# Mutating a minibinder against a PqqD family chaperone

The target was the PqqD family peptide modification chaperone from Actinomycetes bacterium.

Target sequence: MMPFADEVVRSGFVPIPGASVVAAYLDDEAVLYDTSSRHSALLNRTSMVIWSGCDGRATVSEICARVARLFSLPSTAVEADVEAAIRRFGESGFLHGVDPAPEMVPPDS

Starting binder sequence: MDDEELYKVLSFILRYHLRNGIGSPDVLEELIFIVPQLRKGNYEEARKSFRELIERDPEISELYKKYFQ

Backbone model:
Amino acid sequence: MMPFADEVVRSGFVPIPGASVVAAYLDDEAVLYDTSSRHSALLNRTSMVIWSGCDGRATVSEICARVARLFSLPSTAVEADVEAAIRRFGESGFLHGVDPAPEMVPPDS
Amino acid sequence: MDDEELYKVLSFILRYHLRNGIGSPDVLEELIFIVPQLRKGNYEEARKSFRELIERDPEISELYKKYFQ
């Protein structure tokens, strides 16, 4: 329900993948899976590229630069998409130290 | 089945499971760990896992027959 504070997804923020999160890269998509919560997500090409930069060492600014380079765009053209994707990763519970958005959590299946 | 075809089949099954909910959550875990093995060249283990999955899971077996037979 409550998103990241804007300060959290600033250019200096370093997104860290959750310790239980694994990724499978499939051509132009990726699958994220949290082995502890059993939550999963299918990422489109843009989100896949952004997630691949979330290595726990790169800042949001550095991820933007990488994405911009891969798509042959200025960094300013991709900033909003990168920030939104990282915010969604955190809200979905895929980032270390970030709680998922307070909406319905599916029961275990 | 050659290595590229095996990758295409496993990728399709994984995407289908995620989009449609076919198969158990254990299918997802199994496939998530198999796909990186293909990237490392561990095709024999992946083939074994694929055969066991087809034998064990009727929904996945029917999916395979429908789209790859």
């Amino acid at each position: 329900m409550m998103p990241f504070a804007d300060e959290v997804v600033r250019s200096g923020f370093v997104p860290i993948p959750g310790a239980s999160v694994v990724a499978a890269y499939l051509d132009d998509e990726a699958v994220l899976y949290d082995t502890s919560s059993r939550h999963s997500a299918l990422l489109n090409r843009t989100s896949m590229v952004i997630w691949s930069g979330c290595d726990g060492r790169a800042t949001v600014s550095e991820i933007c630069a990488r994405v911009a380079r891969l798509f042959s765009l200025p960094s300013t053209a991709v900033e909003a998409d990168v920030e939104a994707a990282i915010r969604r990763f955190g809200e979905s519970g895929f980032l270390h130290g970030v709680d998922p958005a307070p909406e319905m959590v599916p029961p275990d299946s | 089945m050659d290595d590229e075809e095996l990758y295409k089949v496993l990728s399709f099954i994984l995407r289908y499971h995620l989009r449609n909910g076919i198969g158990s959550p254990d299918v997802l875990e199994e496939l998530i760990f198999i796909v990186p093995q293909l990237r490392k060249g561990n095709y024999e283990e992946a083939r074994k896992s694929f055969r066991e999955l087809i034998e064990r899971d009727p929904e996945i077996s029917e999916l395979y027959k429908k789209y790859f037979q």

Every structure and outcome here was a computed prediction, not a laboratory measurement.

## Trial 1: V to L at position 35

Changing V to L at position 35 left predicted binding about the same, so the starting sequence remained the working design. In the binder's second helix, valine had touched target A24 and L26. Leucine reached only A24, while binder F33 picked up target V22, possibly offsetting the loss.

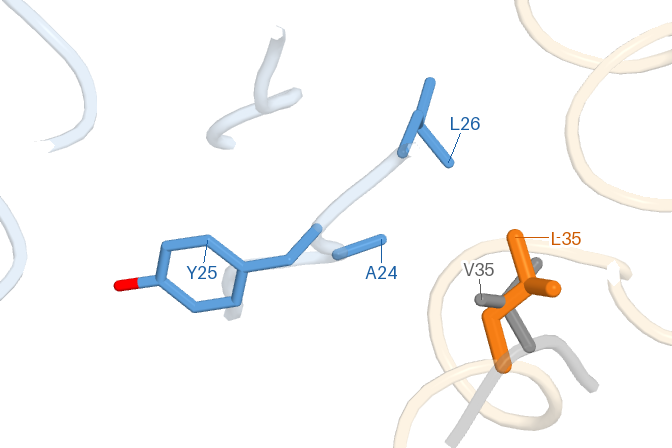
V to L at position 35 beside target A24, Y25 and L26, with the old side chain gray, the new one orange and target residues blue. Here and below, any dashes link polar atoms that lie close in one sampled model; the discussion ignores those that don't recur across predictions.

## Trial 2: Y to F at position 7, I to A at position 32

Combining Y to F at position 7 with I to A at position 32 came out behind in the prediction, and both were dropped. Binder Y7, in the first helix, had hydrogen-bonded to the backbone of target Y25 and D27. Binder I32, in the second, had covered target V22, V31 and Y33. The variant could not be placed reliably. Alanine may have been too small for that hydrophobic patch, but this trial did not separate the mutations.

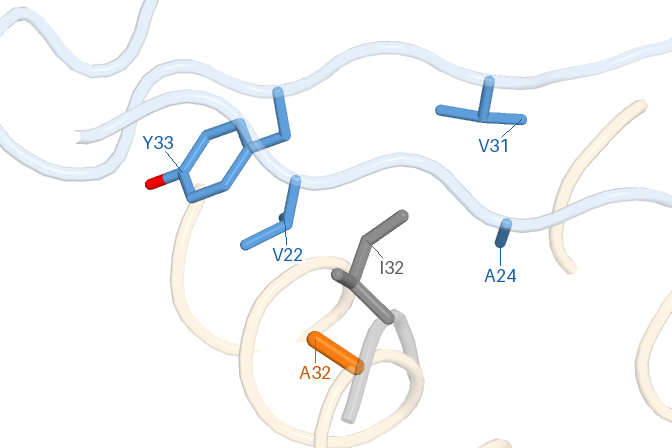
I to A at position 32, overlaid on the earlier pose, with target V22, A24, V31 and Y33.

## Trial 3: R to L at position 39

With R to L at position 39, the design was predicted to bind worse, so arginine stayed. From the second helix it had rested against target Y25 and hydrogen-bonded to that residue's backbone. A leucine side chain cannot make that bond, perhaps explaining why no convincing binding arrangement emerged.

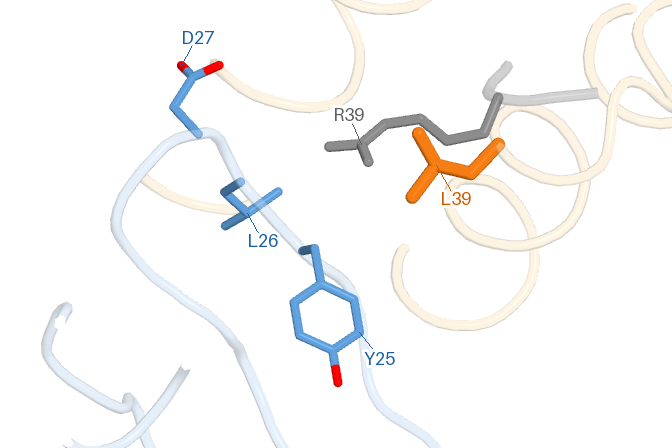
R to L at position 39, near target Y25, L26 and D27.

## Trial 4: Y to H at position 7, E to W at position 29

Y to H at position 7 plus E to W at position 29 fell behind in the prediction and was discarded. Binder E29, in the second helix, had formed a hydrogen bond with target Y33 and a salt bridge with target R38. Tryptophan removed the charge, while histidine shortened the side chain that had reached the target backbone at Y25 and D27. The pose was uncertain, and either mutation could have been responsible.

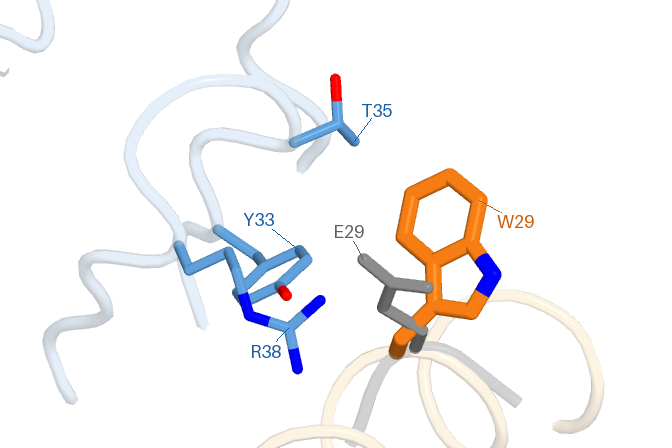
E to W at position 29, with target Y33, T35 and R38.

## Trial 5: F to V at position 33

The prediction was essentially level after F to V at position 33, which was not adopted. Binder F33, in the second helix, had only grazed target T35, and valine made no consistent contact. There was apparently little to lose here in this design.

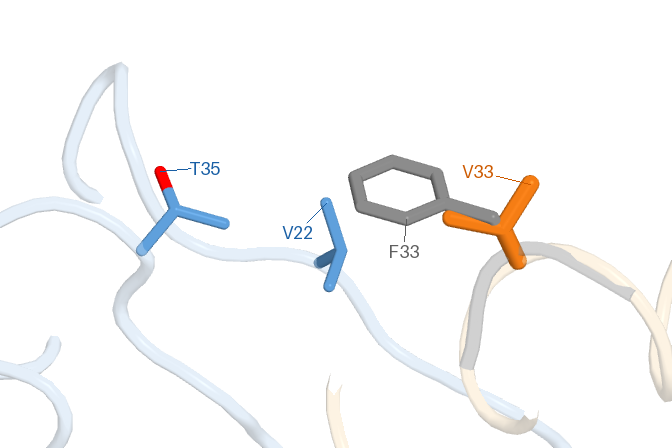
F to V at position 33, with target V22 and T35.

## Trial 6: E to D at position 29

E to D at position 29 made no real difference to predicted binding, and glutamate stayed. The shorter aspartate no longer lay against target Y33, but kept the hydrogen bond to it and the salt bridge with target R38. Elsewhere, binder Y7 lost its bond to the backbone of target D27. The polar interactions at position 29 seemed to matter more than side-chain length.

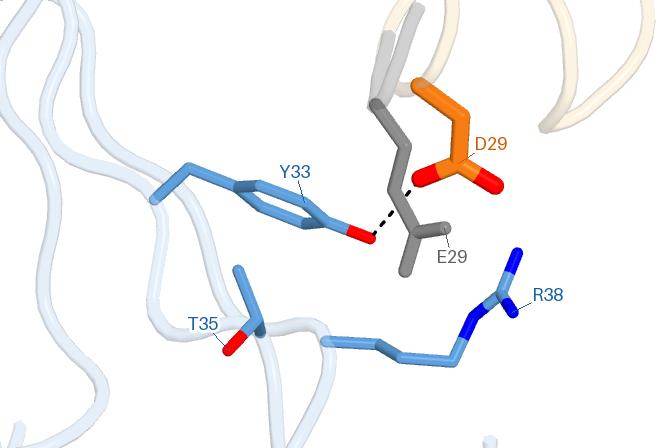
E to D at position 29, beside target Y33, T35 and R38.

## Trial 7: D to N at position 2, L to I at position 28

Together, D to N at position 2 and L to I at position 28 came out ahead in the prediction and entered the working design. Position 2, in a loop, had no lasting target contact before or after. Position 28, in the second helix, touched target Y33 with either side chain. Binder F33 gained target V22, and binder Y7 lost its bond to the backbone of target D27. Both shifts had also appeared in the neutral trial 6, so the contacts did not explain the gain or single out a mutation.

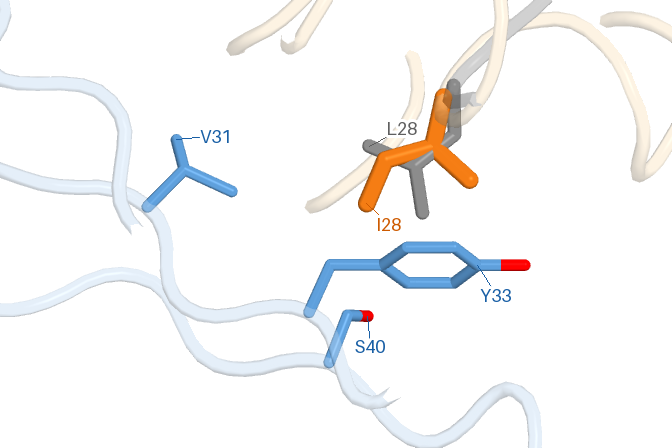
L to I at position 28, with target V31, Y33 and S40.

## Trial 8: R to N at position 15

The variant with R to N at position 15 was predicted to bind far worse than the new working design and was set aside. Binder R15, in the first helix, had lain against target L26, hydrogen-bonded to its backbone and formed salt bridges with target D28 and E29. Asparagine gave no dependable pose. It probably lacked the reach and positive charge that suited this acidic turn.

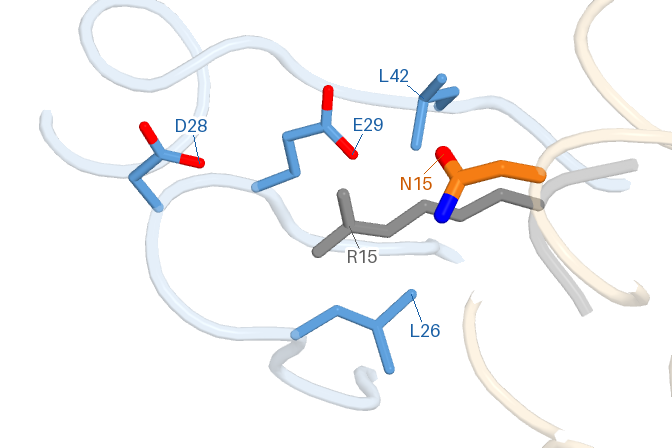
R to N at position 15, with target L26, D28, E29 and L42.

## Trial 9: R to W at position 15, F to W at position 33

Pairing R to W at position 15 with F to W at position 33 put the design far behind in the prediction, and neither was kept. Binder position 15 lost the charge that had paired with target D28 and E29, while a larger ring replaced the phenylalanine touching target V22. The binder's placement became unclear. Trial 8 suggested that losing arginine could suffice, though the second tryptophan may have contributed.

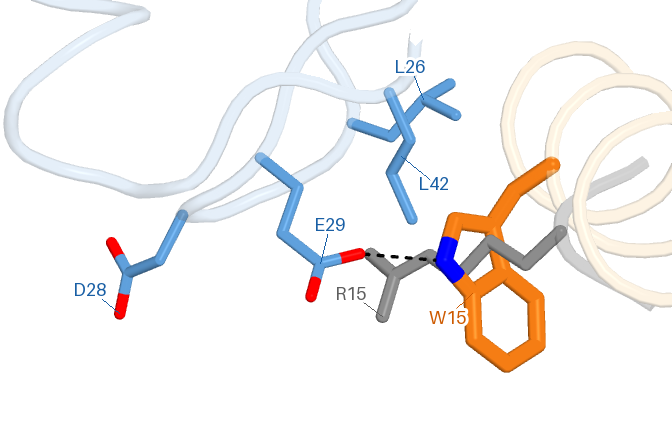
R to W at position 15, near target L26, D28, E29 and L42.

## Trial 10: P to F at position 25

Predicted binding was far worse with P to F at position 25, so proline was retained. Near the start of the second helix, the backbone of binder P25 had hydrogen-bonded to target R38. The variant had no trustworthy pose. Phenylalanine offers the same backbone carbonyl, so the cause may have been its bulk or the loss of proline's rigidity.

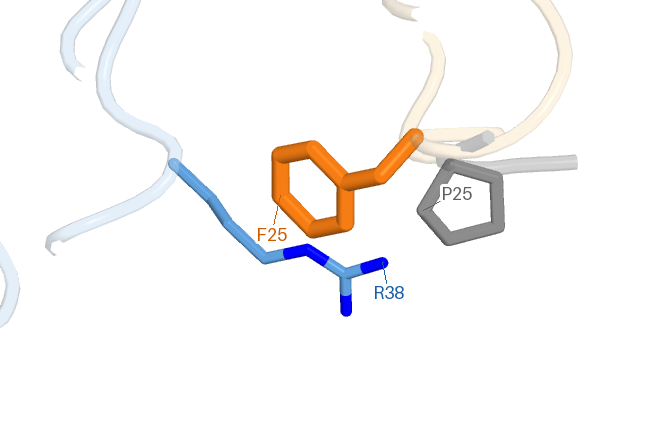
P to F at position 25, with target R38.

## Trial 11: P to I at position 36

P to I at position 36 came out far ahead in the prediction and was carried forward. Proline had touched only target A24, whereas isoleucine extended along the target strand over V22, A23 and A24. Binder Y7 gained target L26 and recovered its bond to the D27 backbone, and binder F33 gained target T35. Meanwhile, binder I28 let go of target Y33, and binder I32 of target V22 and A24.

The larger hydrophobic side chain plausibly fitted well over the strand's small nonpolar residues. Removing a proline from within the second helix may also have steadied it.

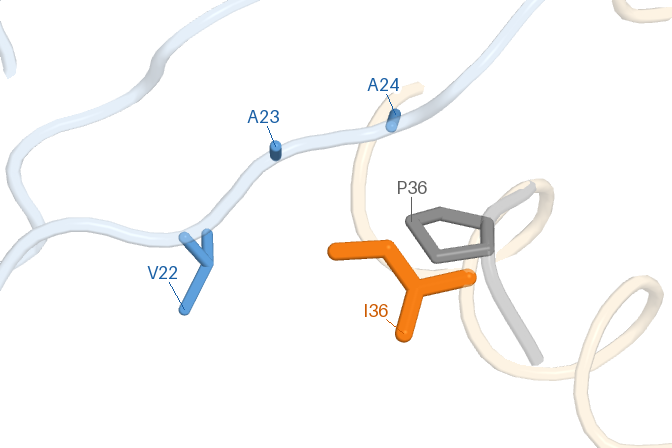
P to I at position 36, with the old binder overlaid on the new pose beside target V22, A23 and A24.

## Trial 12: E to L at position 29

After E to L at position 29, the binder was predicted to bind worse, and the mutation was dropped. Leucine touched target Y33 and T35 but gave up the hydrogen bond to Y33 and the salt bridge with target R38. Nearby contacts shifted both ways: binder I28 regained target Y33, for example, while binder I36 lost target V22. Since aspartate had been tolerated, the missing acid was a likely cause.

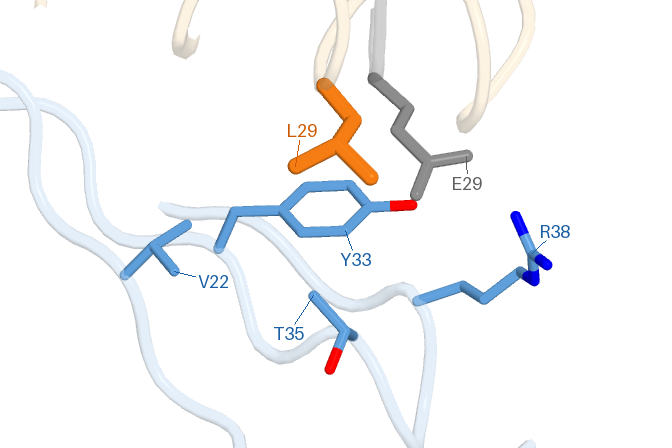
E to L at position 29, with target V22, Y33, T35 and R38.

## Trial 13: Y to F at position 7

On its own, Y to F at position 7 gave a variant predicted to bind better, which became the working design. Phenylalanine stayed against target L26 and D27 but gave up tyrosine's hydrogen bonds to D27. Those bonds may not have repaid the cost of taking a hydroxyl out of water. The result also pointed toward alanine at position 32 as the problem in trial 2, although the surrounding sequence had since changed.

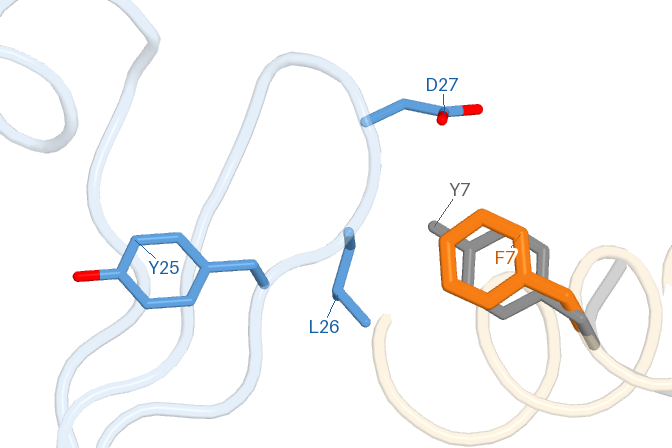
Y to F at position 7, beside target Y25, L26 and D27.

## Trial 14: L to M at position 14

L to M at position 14 landed far behind in the prediction and was not kept. From the first helix, both side chains touched target L26 and V31. Binder L18 gained target L42 and binder I32 gained target A24, while binder F33 lost target Y33. These modest shifts did not account for so large a drop. Branched leucine may simply have fitted better than the more flexible methionine.

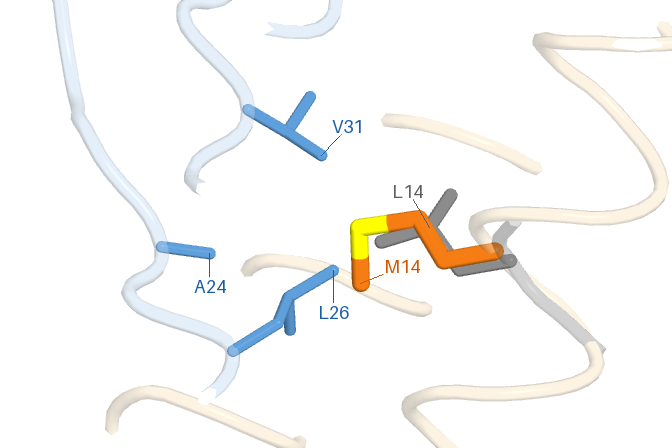
L to M at position 14, with target A24, L26 and V31.

## Trial 15: I to E at position 36

With I to E at position 36, the design was predicted to bind far worse, so isoleucine remained. In place of close packing across target V22, A23 and A24, glutamate merely brushed A23, A24 and Y25. Binder F33 also lost target Y33 and T35. Glutamate is comfortable in helices, which suggested that this position needed hydrophobic packing as well as any benefit from removing proline.

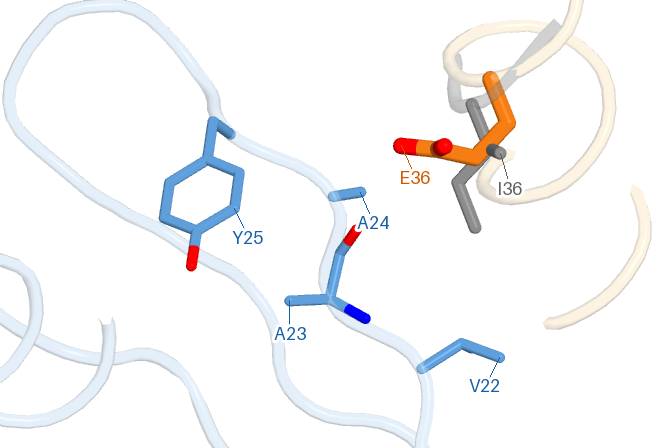
I to E at position 36, along target V22, A23, A24 and Y25.

## Trial 16: R to M at position 15, L to W at position 18

R to M at position 15 with L to W at position 18 came out far behind in the prediction, and both were rejected. Methionine touched target L26, E29 and L42 but lacked arginine's salt bridge and backbone hydrogen bond. Tryptophan, a turn along the first helix, kept target V31 and added L42. Binder L14 lost target L26 and V31, and binder R19 lost its salt bridge with target E29. Lost charge pairing, crowding by the ring or both could have been responsible.

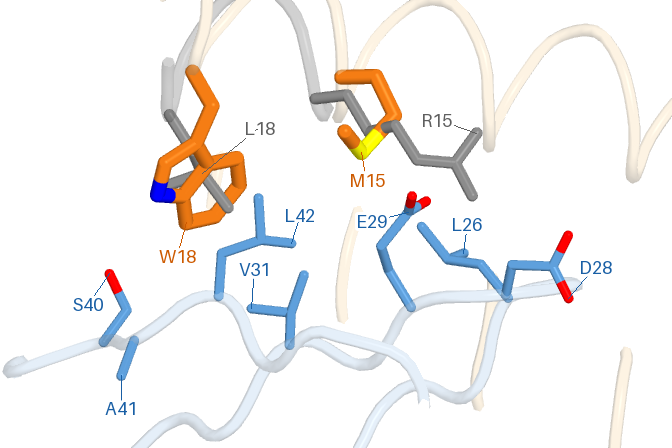
R to M at position 15 and L to W at position 18, with target residues including L26, E29, V31 and L42.

## Trial 17: L to V at position 18

L to V at position 18 roughly tied with the working design in the prediction, and leucine stayed. Valine kept target V31 and added S40, A41 and L42. Among other shifts, binder E29 gained a hydrogen bond to target Y33, but target L26 lost its contact with binder L14 and its backbone bond to binder R15. The gains and losses may have cancelled.

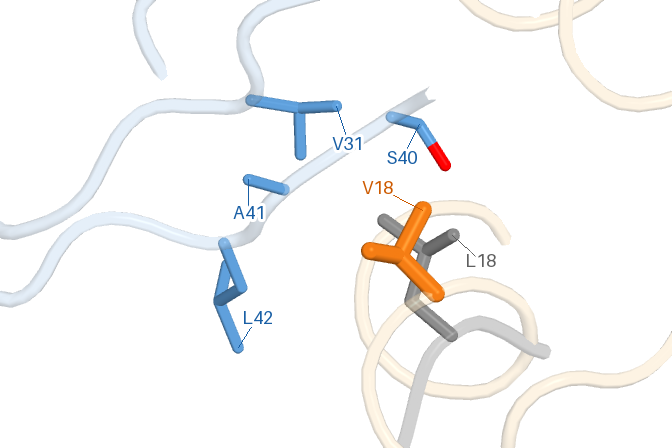
L to V at position 18, with target V31, S40, A41 and L42.

## Trial 18: L to N at position 38

Predicted binding hardly moved with L to N at position 38, which was not taken forward. Neither side chain at this second-helix position consistently reached the target, probably explaining the tolerance. Binder F33 lost target Y33 at no evident cost.

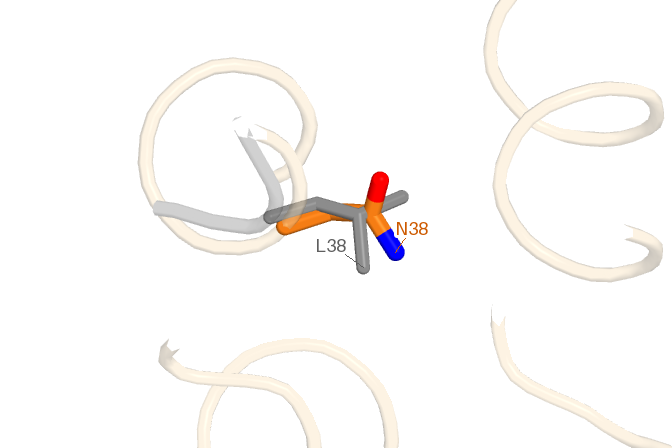
L to N at position 38, with no target residue close enough to draw.

## The final design and what the target favored

The best design came from trial 13. It carried D to N at position 2, Y to F at position 7, L to I at position 28 and P to I at position 36. It was predicted to bind far better than the start, with a confidently modelled interface.

Final binder sequence: MNDEELFKVLSFILRYHLRNGIGSPDVIEELIFIVIQLRKGNYEEARKSFRELIERDPEISELYKKYFQ

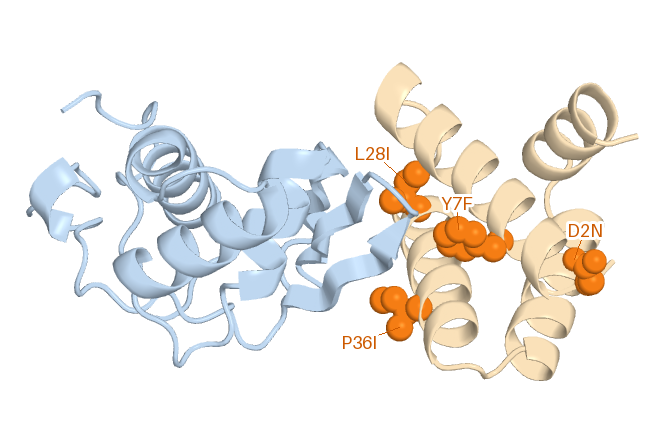
The final complex, with the target pale blue, the binder pale orange and side chains that differ from the start as orange spheres.

The predictions favored hydrophobic side chains fitted over the target's strands. Binder F7, L14 and V35, with the small S11, surrounded target L26, while binder L18 and I32 covered target V31. The largest gain came from isoleucine at position 36, against target V22 to A24. Phenylalanine was preferred to tyrosine at position 7, and leucine strongly to methionine at position 14.

Around that patch, the predictions favored complementary charges: binder R15 and R19 facing target E29, and binder D26 and E29 facing target R38. They also favored keeping binder P25 and, in the starting design, R39, although the latter was not among the final contacts. The changes to avoid were removing arginine at position 15, replacing the acid at position 29 with a hydrophobic residue, and putting an acid against the nonpolar strand at position 36.